The binder covers a largely hydrophobic face of the bacterial potassium transporter TrkA, formed by several strands, the loops beside them and a neighboring helix.

Target sequence: MATRETDLPGVGTKYSLDVGKDEQLVVVHHRVGHWELARVDAEGKVSPLVQLQAREATELGRILSRGEVLQEDPRKRMLFEEFGIEWVKLEPESSLVGLSLEESGIRARTGASVIAVLRPEGSIPSPSPDTRFANGDTLVLIGHPDQIERFLSAFTSLSSDK

Starting design, an 82-residue minibinder: SSDEEIEEFLERLRRRVSIIIRAAYEDDDDDEEDEEDEEILEKYYEDLESLLDIYNDHGNPEIIRRIRDILFFIEEFLERRR

Computed backbone of the complex, before any changes:
Amino acid sequence: MATRETDLPGVGTKYSLDVGKDEQLVVVHHRVGHWELARVDAEGKVSPLVQLQAREATELGRILSRGEVLQEDPRKRMLFEEFGIEWVKLEPESSLVGLSLEESGIRARTGASVIAVLRPEGSIPSPSPDTRFANGDTLVLIGHPDQIERFLSAFTSLSSDK
Amino acid sequence: SSDEEIEEFLERLRRRVSIIIRAAYEDDDDDEEDEEDEEILEKYYEDLESLLDIYNDHGNPEIIRRIRDILFFIEEFLERRR
């Protein structure tokens, strides 16, 4: 995929998008506000397609972007799910026990965010920086899988899983 | 506070749920893909239900509302499936 942007003095801005087999879709955004679309074939022949007013170009953008919500590739669906919730119970040997949320540095060190602390005697939504972790707490984390993995590596006790 | 991050997370999750549900309606001939979508949505439902239990007592009402909206959306979809 290659998108190129070229200034056209006195006219506007030209965008070139490689498409298909050695062809290009050329888009010119004119300084007066309208848009011009053209096809360039493999031999460099320019074929005009359509001229759009600003409102029409905006609507075309909405139409084209609908495809982003209809993913055909299961792997793209999984990447779209890169943000999740993880429930982590603290063990007595955890370095977090006794620290406050602020002292723990969780966000700074991992990027993950603690959004709740689950406790038998009274759970804590939206914990403050002063909230201290205790043995037996379950932390509710949000973040990308990489952030959650960094948390698990940094703050959980030794385990047989690597 | 973390409320802004939580609201952002819930909005992203709502959009993801909407995409999964929309895809399921447009492709109704593949039972394997439908089962995977249901499993994902069931996991979200369980996570959000547990989170709602924590938030109901002392949580921000806007966050509670957003969680409930997503739960309702998932529940309606799953009830249409067998």
């Amino acid at each position: 995929m290659a998108t190129r942007e070229t200034d056209l003095p006195g006219v506007g801005t030209k965008y070139s998008l490689d498409v298909g087999k050695d062809e290009q879709l050329v888009v010119v955004h004119h300084r007066v506000g309208h848009w011009e679309l053209a096809r360039v074939d493999a031999e460099g022949k320019v074929s005009p397609l359509v001229q759009l007013q600003a409102r029409e170009a905006t609507e075309l953008g909405r139409i084209l972007s609908r495809g982003e919500v209809l993913q055909e590739d299961p792997r793209k669906r999984m990447l779209f799910e890169e943000f999740g919730i993880e429930w982590v119970k603290l063990e007595p040997e955890s370095s977090l026990v006794g620290l406050s949320l602020e002292e723990s540095g969780i966000r700074a060190r991992t990027g993950a965010s603690v959004i709740a602390v689950l406790r038998p005697e009274g759970s804590i939504p939206s914990p403050s920086p002063d909230t201290r972790f205790a043995n037996g707490d379950t932390l509710v984390l949000i973040g990308h899988p990489d952030q959650i993995e960094r948390f698990l590596s940094a703050f959980t006790s030794l385990s047989s899983d690597k | 506070s973390s409320d802004e991050e939580i609201e952002e997370f819930l909005e992203r999750l709502r959009r993801r749920v909407s995409i999964i549900i929309r895809a399921a309606y447009e492709d109704d001939d593949d039972d394997e893909e439908d089962e995977e979508d249901e499993e994902i949505l069931e996991k979200y439902y369980e996570d959000l239900e547990s989170l709602l239990d924590i938030y109901n007592d002392h949580g921000n009402p806007e966050i509670i509302r957003r969680i409930r909206d997503i739960l309702f959306f998932i529940e309606e979809f799953l009830e249409r499936r067998r």

In this design, binder helix 1 lies against target F83, I85, I115 and I142, while helix 2 runs from target I85 and W87 to P125 and S126. All structures and outcomes here are computational predictions, not experimental measurements. Each mutant is compared with the parent sequence, the best design up to that point, and changes are always in the binder.

The first mutant changes L to M at position 51 and Y to L at position 55. L51 packs against target I115, and Y55 rests on target P125 while hydrogen bonding to S126 and the backbone of I115. The mutant ranks far worse, and the prediction finds no reliable binding pose. Leucine cannot make tyrosine's hydrogen bonds, a plausible cause, although methionine may contribute.

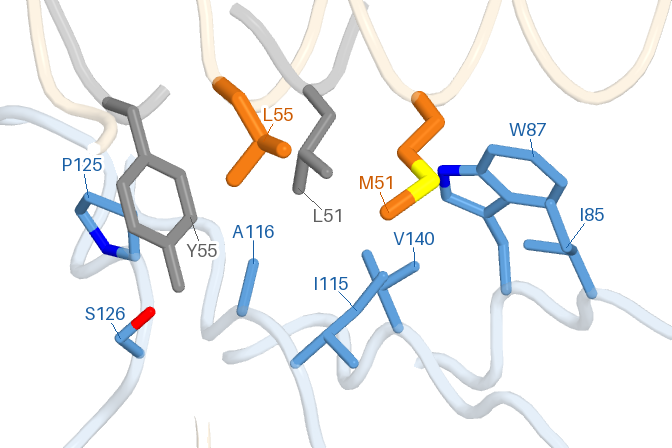
Y55L and L51M near target I115, P125 and S126, with old side chains gray, new ones orange and target residues blue. In every panel, a dashed line is a polar contact in that particular model; a bond that most other predictions lack is treated as absent in the text.

The next changes are I to V at position 6, which touches target I115 and S126, and A to V at position 23, which has no steady contact. The ranking is about the same. V6 keeps only I115, and V23 meets target R75. The smaller hydrophobic residue at position 6 appears tolerable, but the parent sequence stays.

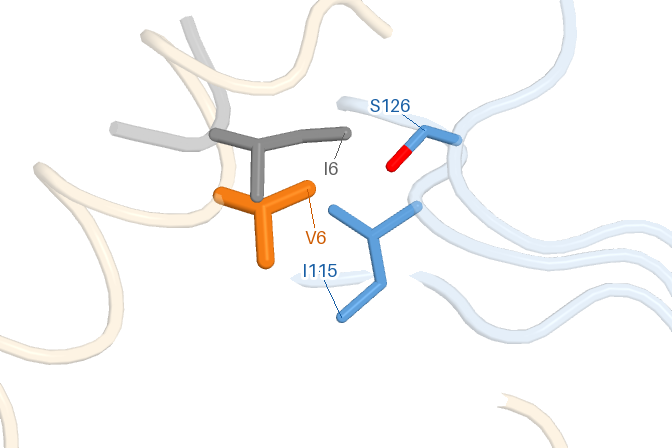
I6V beside target I115 and S126.

Another mutant changes I to F at position 6, again over target I115 and S126, and E to L at position 33, which makes no lasting contact. It outperforms the parent sequence in silico, and both changes are carried forward. F6 bridges target I115 and I142, and binder L51 gains target W87 and V140. The ring may fill this hydrophobic patch more fully, though L33, still off the target, cannot be ruled out as a contributor.

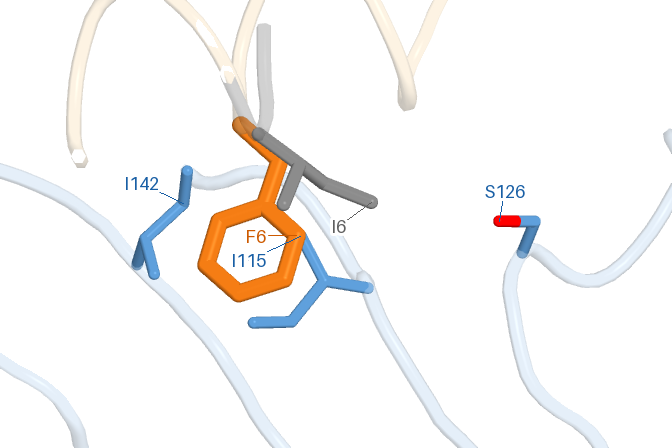
I6F with target I115, S126 and I142.

R to K at position 16 is paired with D to I at position 37. R16 hydrogen bonds to the backbone of target L79 and E81 and lies against L79 and F83, whereas D37 has no regular partner. The pair leaves the ranking essentially unchanged and is not kept. K16 retains E81 and F83, and I37 only grazes target L79. Lysine, also long and positive, seems able to do much of arginine's job.

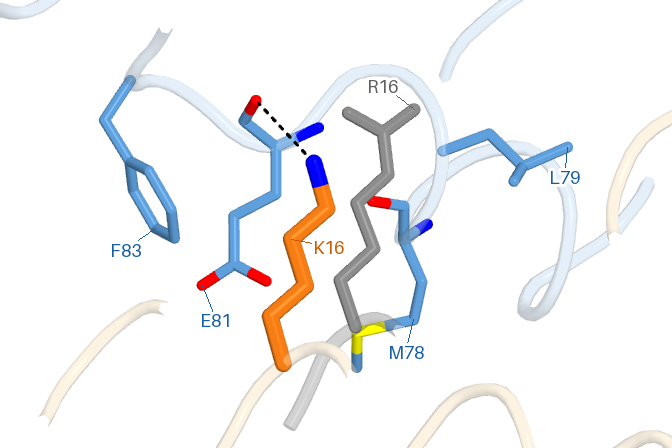
R16K among target M78, L79, E81 and F83.

Helix 2 next receives L to A at position 51 and I to S at position 54. L51 contacts target I85, W87, I115 and V140, and I54 contacts target W87, A116, L118, S123 and P125. These changes are expected to hurt greatly. No dependable pose emerges, probably because the short side chains leave much of the hydrophobic face uncovered.

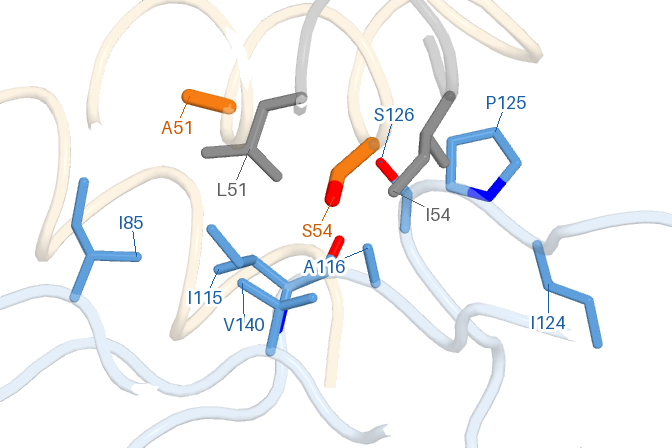
I54S and L51A, laid onto the earlier design's pose, near target I85, I115, P125 and V140.

F to I at position 6 comes with R to V at position 16. F6 spans target I115 and I142, and R16 binds the target backbone at L79 and E81. The result is inferior by the score. I6 loses I142, while V16 touches target M78 but has no side-chain hydrogen bond donor. Either the lost packing or the lost bonds could account for the decline.

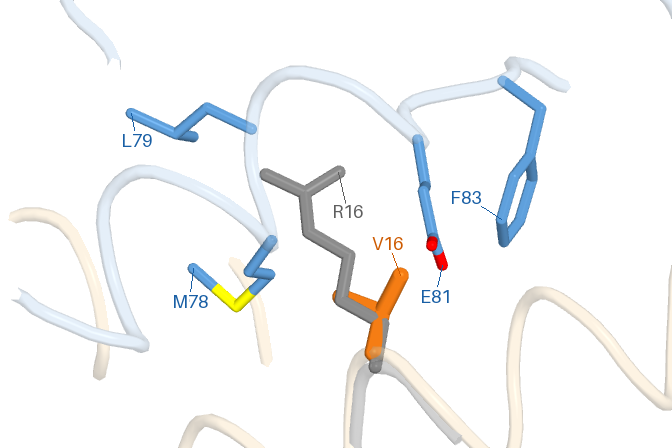
R16V near target M78, L79, E81 and F83.

A further mutant changes L to M at position 51, nestled among target I85, W87, I115 and V140, and Y to Q at position 55, which engages target I115, P125 and S126. It underperforms by a wide margin in silico. M51 keeps only I85 and I115, and Q55 merely brushes P125, without the hydrogen bonds. Polarity alone seems not to replace tyrosine, but since both Y55 mutants so far carry M51, the effects cannot be separated.

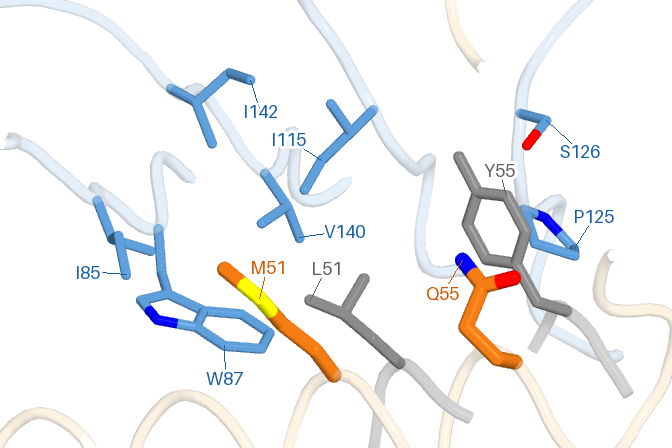
L51M and Y55Q with target I85, W87, I115, P125 and S126.

S to I at position 2 is combined with D to I at position 37. S2 only skims target V114, I115, S126 and P127, and D37 has no steady contact. This mutant ranks better and becomes the parent sequence. I2 packs against target I115, S126 and P127, while I37 stays off the target. Binder D30 and L33 also pick up target K76. The added nonpolar cover at position 2 is the likelier cause, since I37 brought no gain alongside K16, but neither change is tested alone.

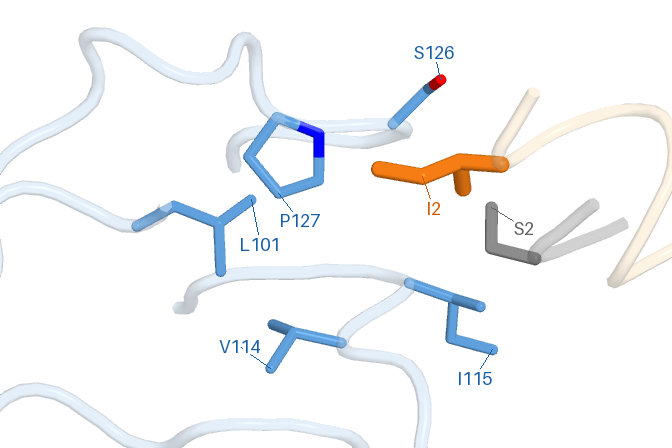
S2I near target V114, I115, S126 and P127.

The following mutant has I to V at position 2 and E to L at position 5. I2 covers target I115, S126 and P127, and E5 forms a salt bridge with target R107 and a hydrogen bond with S113. By the score it is level with the parent sequence, which stays. V2 loses P127, and L5 keeps only packing against R107. The pose shifts, and new contacts, including a salt bridge from binder R16 to target E82, may offset the losses.

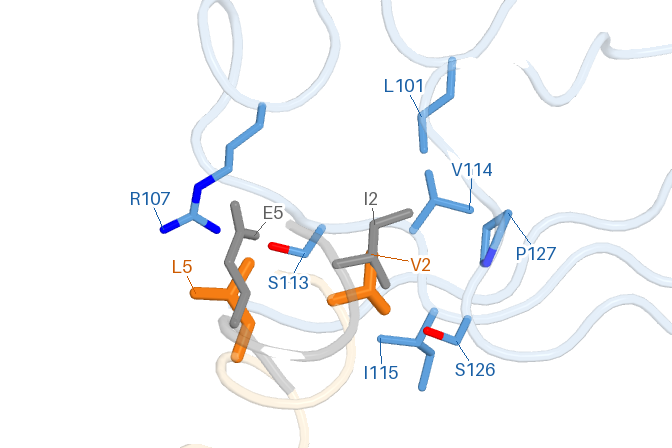
I2V and E5L with target R107, S113, I115, S126 and P127.

R to K at position 16 is next joined by I to K at position 40. R16 now bonds to the backbone of target M78, L79 and E81, and I40 hardly reaches L79. The changes are expected neither to help nor to hurt, and are not adopted. K16 keeps those bonds and K40 packs against L79, consistent with either long, positive side chain serving at position 16.

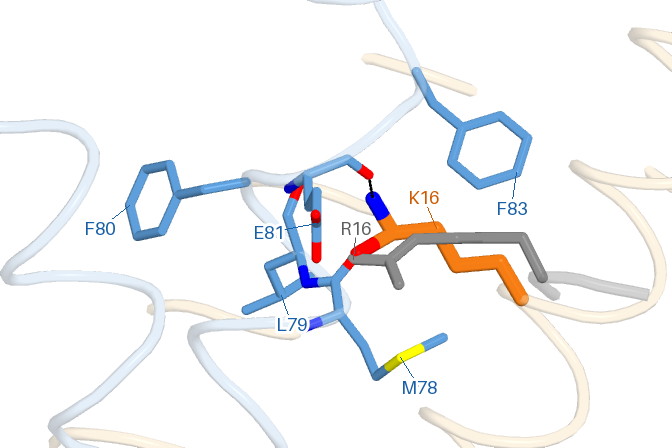
R16K beside target M78, L79, E81 and F83.

E to M at position 36 is tested with I to K at position 40. E36 makes a salt bridge with target R66 and lies against F80, while I40 just brushes target L79. The mutant ranks about equally and is set aside. M36 contacts target L70, K76, L79 and F80, and K40 bonds to the L79 backbone. These contacts may compensate for the lost salt bridge.

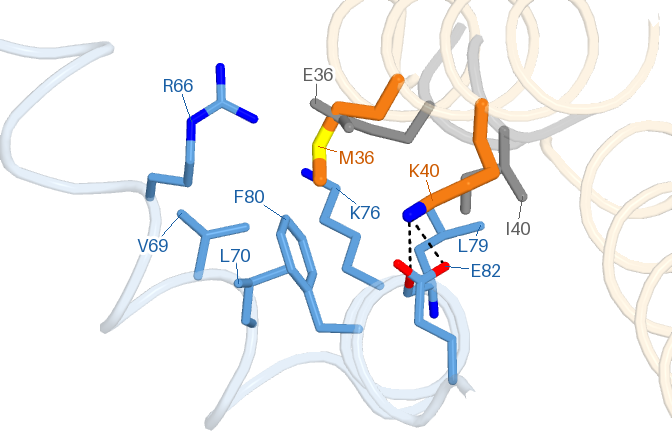
E36M and I40K near target R66, L70, K76, L79 and F80.

F to Y at position 9 accompanies E to K at position 32. F9 sits against target F83, G84, I85 and I142, and E32 has no consistent contact. The combination underperforms in silico. Y9 keeps these neighbors except G84, and K32 finds no partner, while the salt bridge between binder D30 and target K76 disappears. A hydroxyl may fit poorly in this nonpolar site, or the added positive charge may be unfavorable.

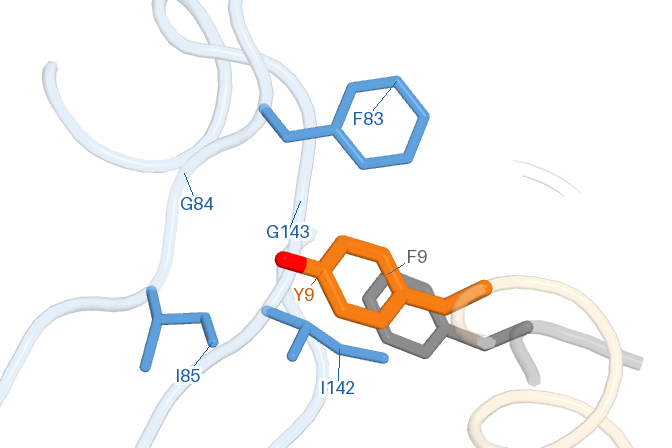
F9Y with target F83, G84, I85 and I142.

The next pair is E to D at position 5, which binds target R107 and S113, and H to Y at position 58, which rests on target P125 and S126. The ranking barely moves, so the parent sequence stands. D5 preserves the salt bridge and hydrogen bond, and Y58 keeps the packing while adding a bond to S126. Both seem to act as close substitutes.

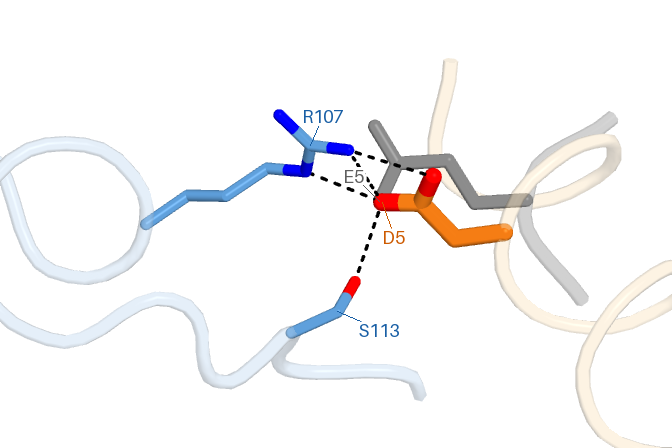
E5D beside target R107 and S113.

One mutant changes R to I at position 12, against target F83, and E to M at position 36, against target R66 and F80. It ranks worse. I12 still touches F83, and M36 trades R66 for target K76 and L79. Because M36 was tolerated alongside K40, suspicion falls on I12, though its contacts do not explain the decline.

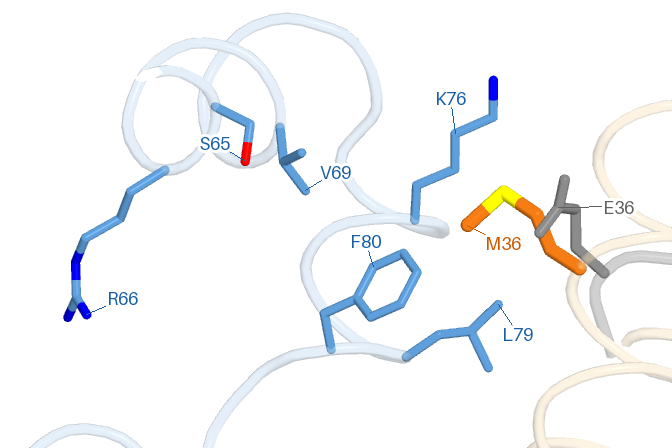
E36M near target R66, K76, L79 and F80.

E to H at position 36 is coupled with E to K at position 39. E36 pairs with target R66 and touches F80, while E39 has no steady partner. The mutant is neither superior nor inferior by the score and is not retained. H36 keeps F80 and bonds to the backbone of target L79, and K39 stays off the target. The R66 salt bridge again looks replaceable.

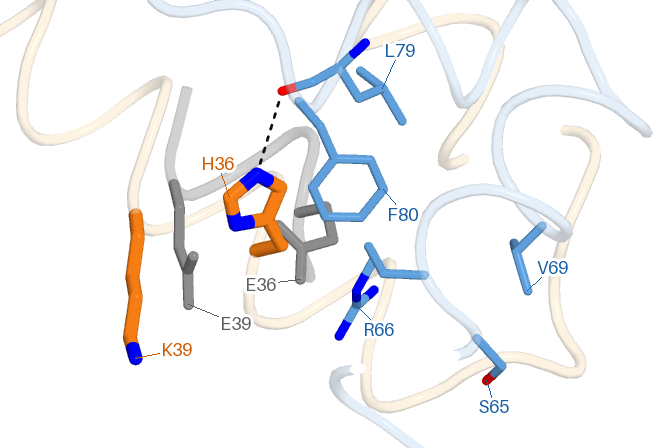
E36H and E39K near target R66, L79 and F80.

L to Y at position 13 is made together with L to M at position 33. L13 touches target F83, and L33 touches target K76 and L79. The changes are expected to hurt. Y13 adds target I85 and M33 adds target R75, but binder I2, R16 and D47 lose packing against target P127, L79 and I85, respectively. The larger or longer side chains may disturb the fit elsewhere.

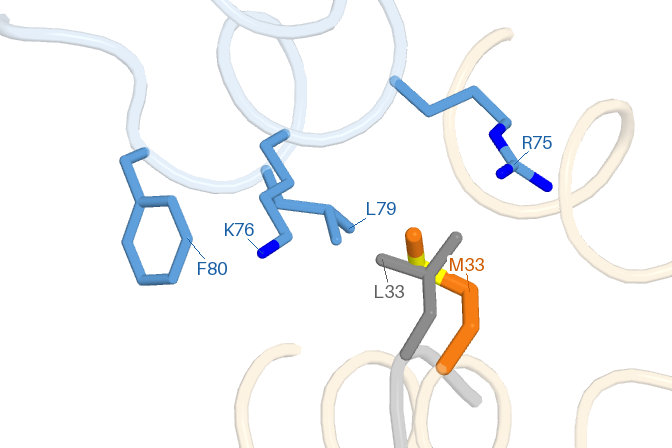
L33M with target R75, K76, L79 and F80.

A to V at position 23 is paired with I to F at position 37. A23 grazes target L79, and I37 has no lasting contact. In silico the mutant performs much like the parent sequence, which is retained. V23 reaches target R75 and F37 reaches L79, but binder D30 and L51 lose target K76 and I85, so gains and losses may cancel.

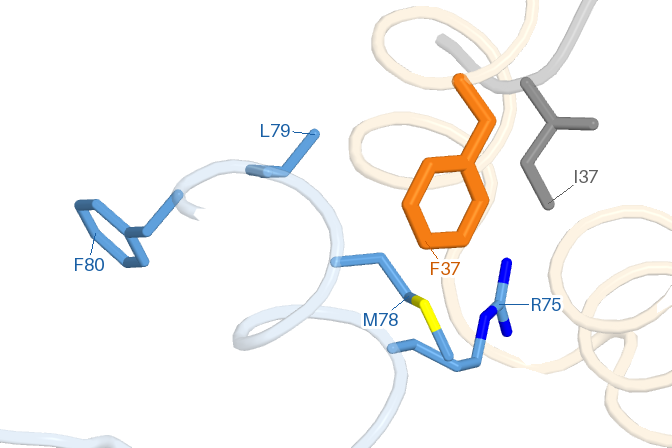
I37F near target R75, M78, L79 and F80.

I to T at position 54 comes with Y to K at position 55. I54 packs against target W87, L118, S123 and P125, and Y55 both packs against and hydrogen bonds to target I115 and S126, also covering P125. The mutant is far inferior by the score. T54 keeps only L118, and K55 scarcely meets P125. Losing both nonpolar bulk and the tyrosine's bonds probably undermines this end of the interface.

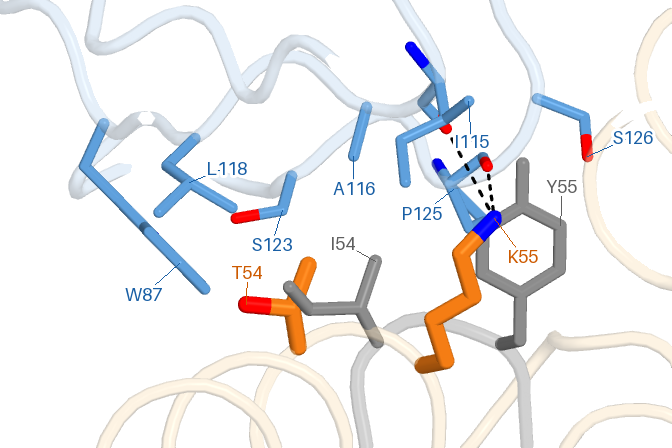
I54T and Y55K with target W87, I115, L118, P125 and S126.

The best design overall differs from the start by S to I at position 2, I to F at position 6, E to L at position 33 and D to I at position 37. It ranks better than the starting design, and its interface is predicted with confidence.

Final design: SIDEEFEEFLERLRRRVSIIIRAAYEDDDDDELDEEIEEILEKYYEDLESLLDIYNDHGNPEIIRRIRDILFFIEEFLERRR

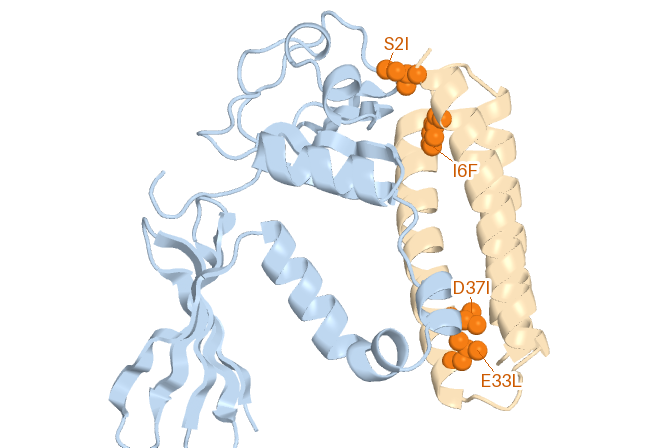
The final complex, with the target pale blue, the binder pale orange and side chains that differ from the start as orange spheres.

The predictions favor a binder that covers the target's hydrophobic strands with large nonpolar side chains. Binder L51, I54 and Y55 appear to carry the interface, with the two aliphatic residues spanning target I85, W87, I115, L118 and P125, and the tyrosine adding hydrogen bonds to the backbone of I115 and S126. Every mutant replacing two of these three ranks far worse, though none isolates one position.

On helix 1, the predictions favor a branched hydrophobic residue at position 2 and phenylalanine at positions 6 and 9, covering target I115, P127, F83 and I142. Binder position 16 suits arginine or lysine, able to bond to the target backbone around L79 and E81. The salt bridges from binder positions 5 and 36 seem replaceable, and extra contacts along the target's R75 to F80 stretch do not reliably help.

The main things to avoid are smaller or more polar replacements at binder positions 51 and 54 and the loss of tyrosine at 55. With less certainty, because each came with a second change, the predictions also disfavor tyrosine at positions 9 and 13, isoleucine at 12 and valine at 16.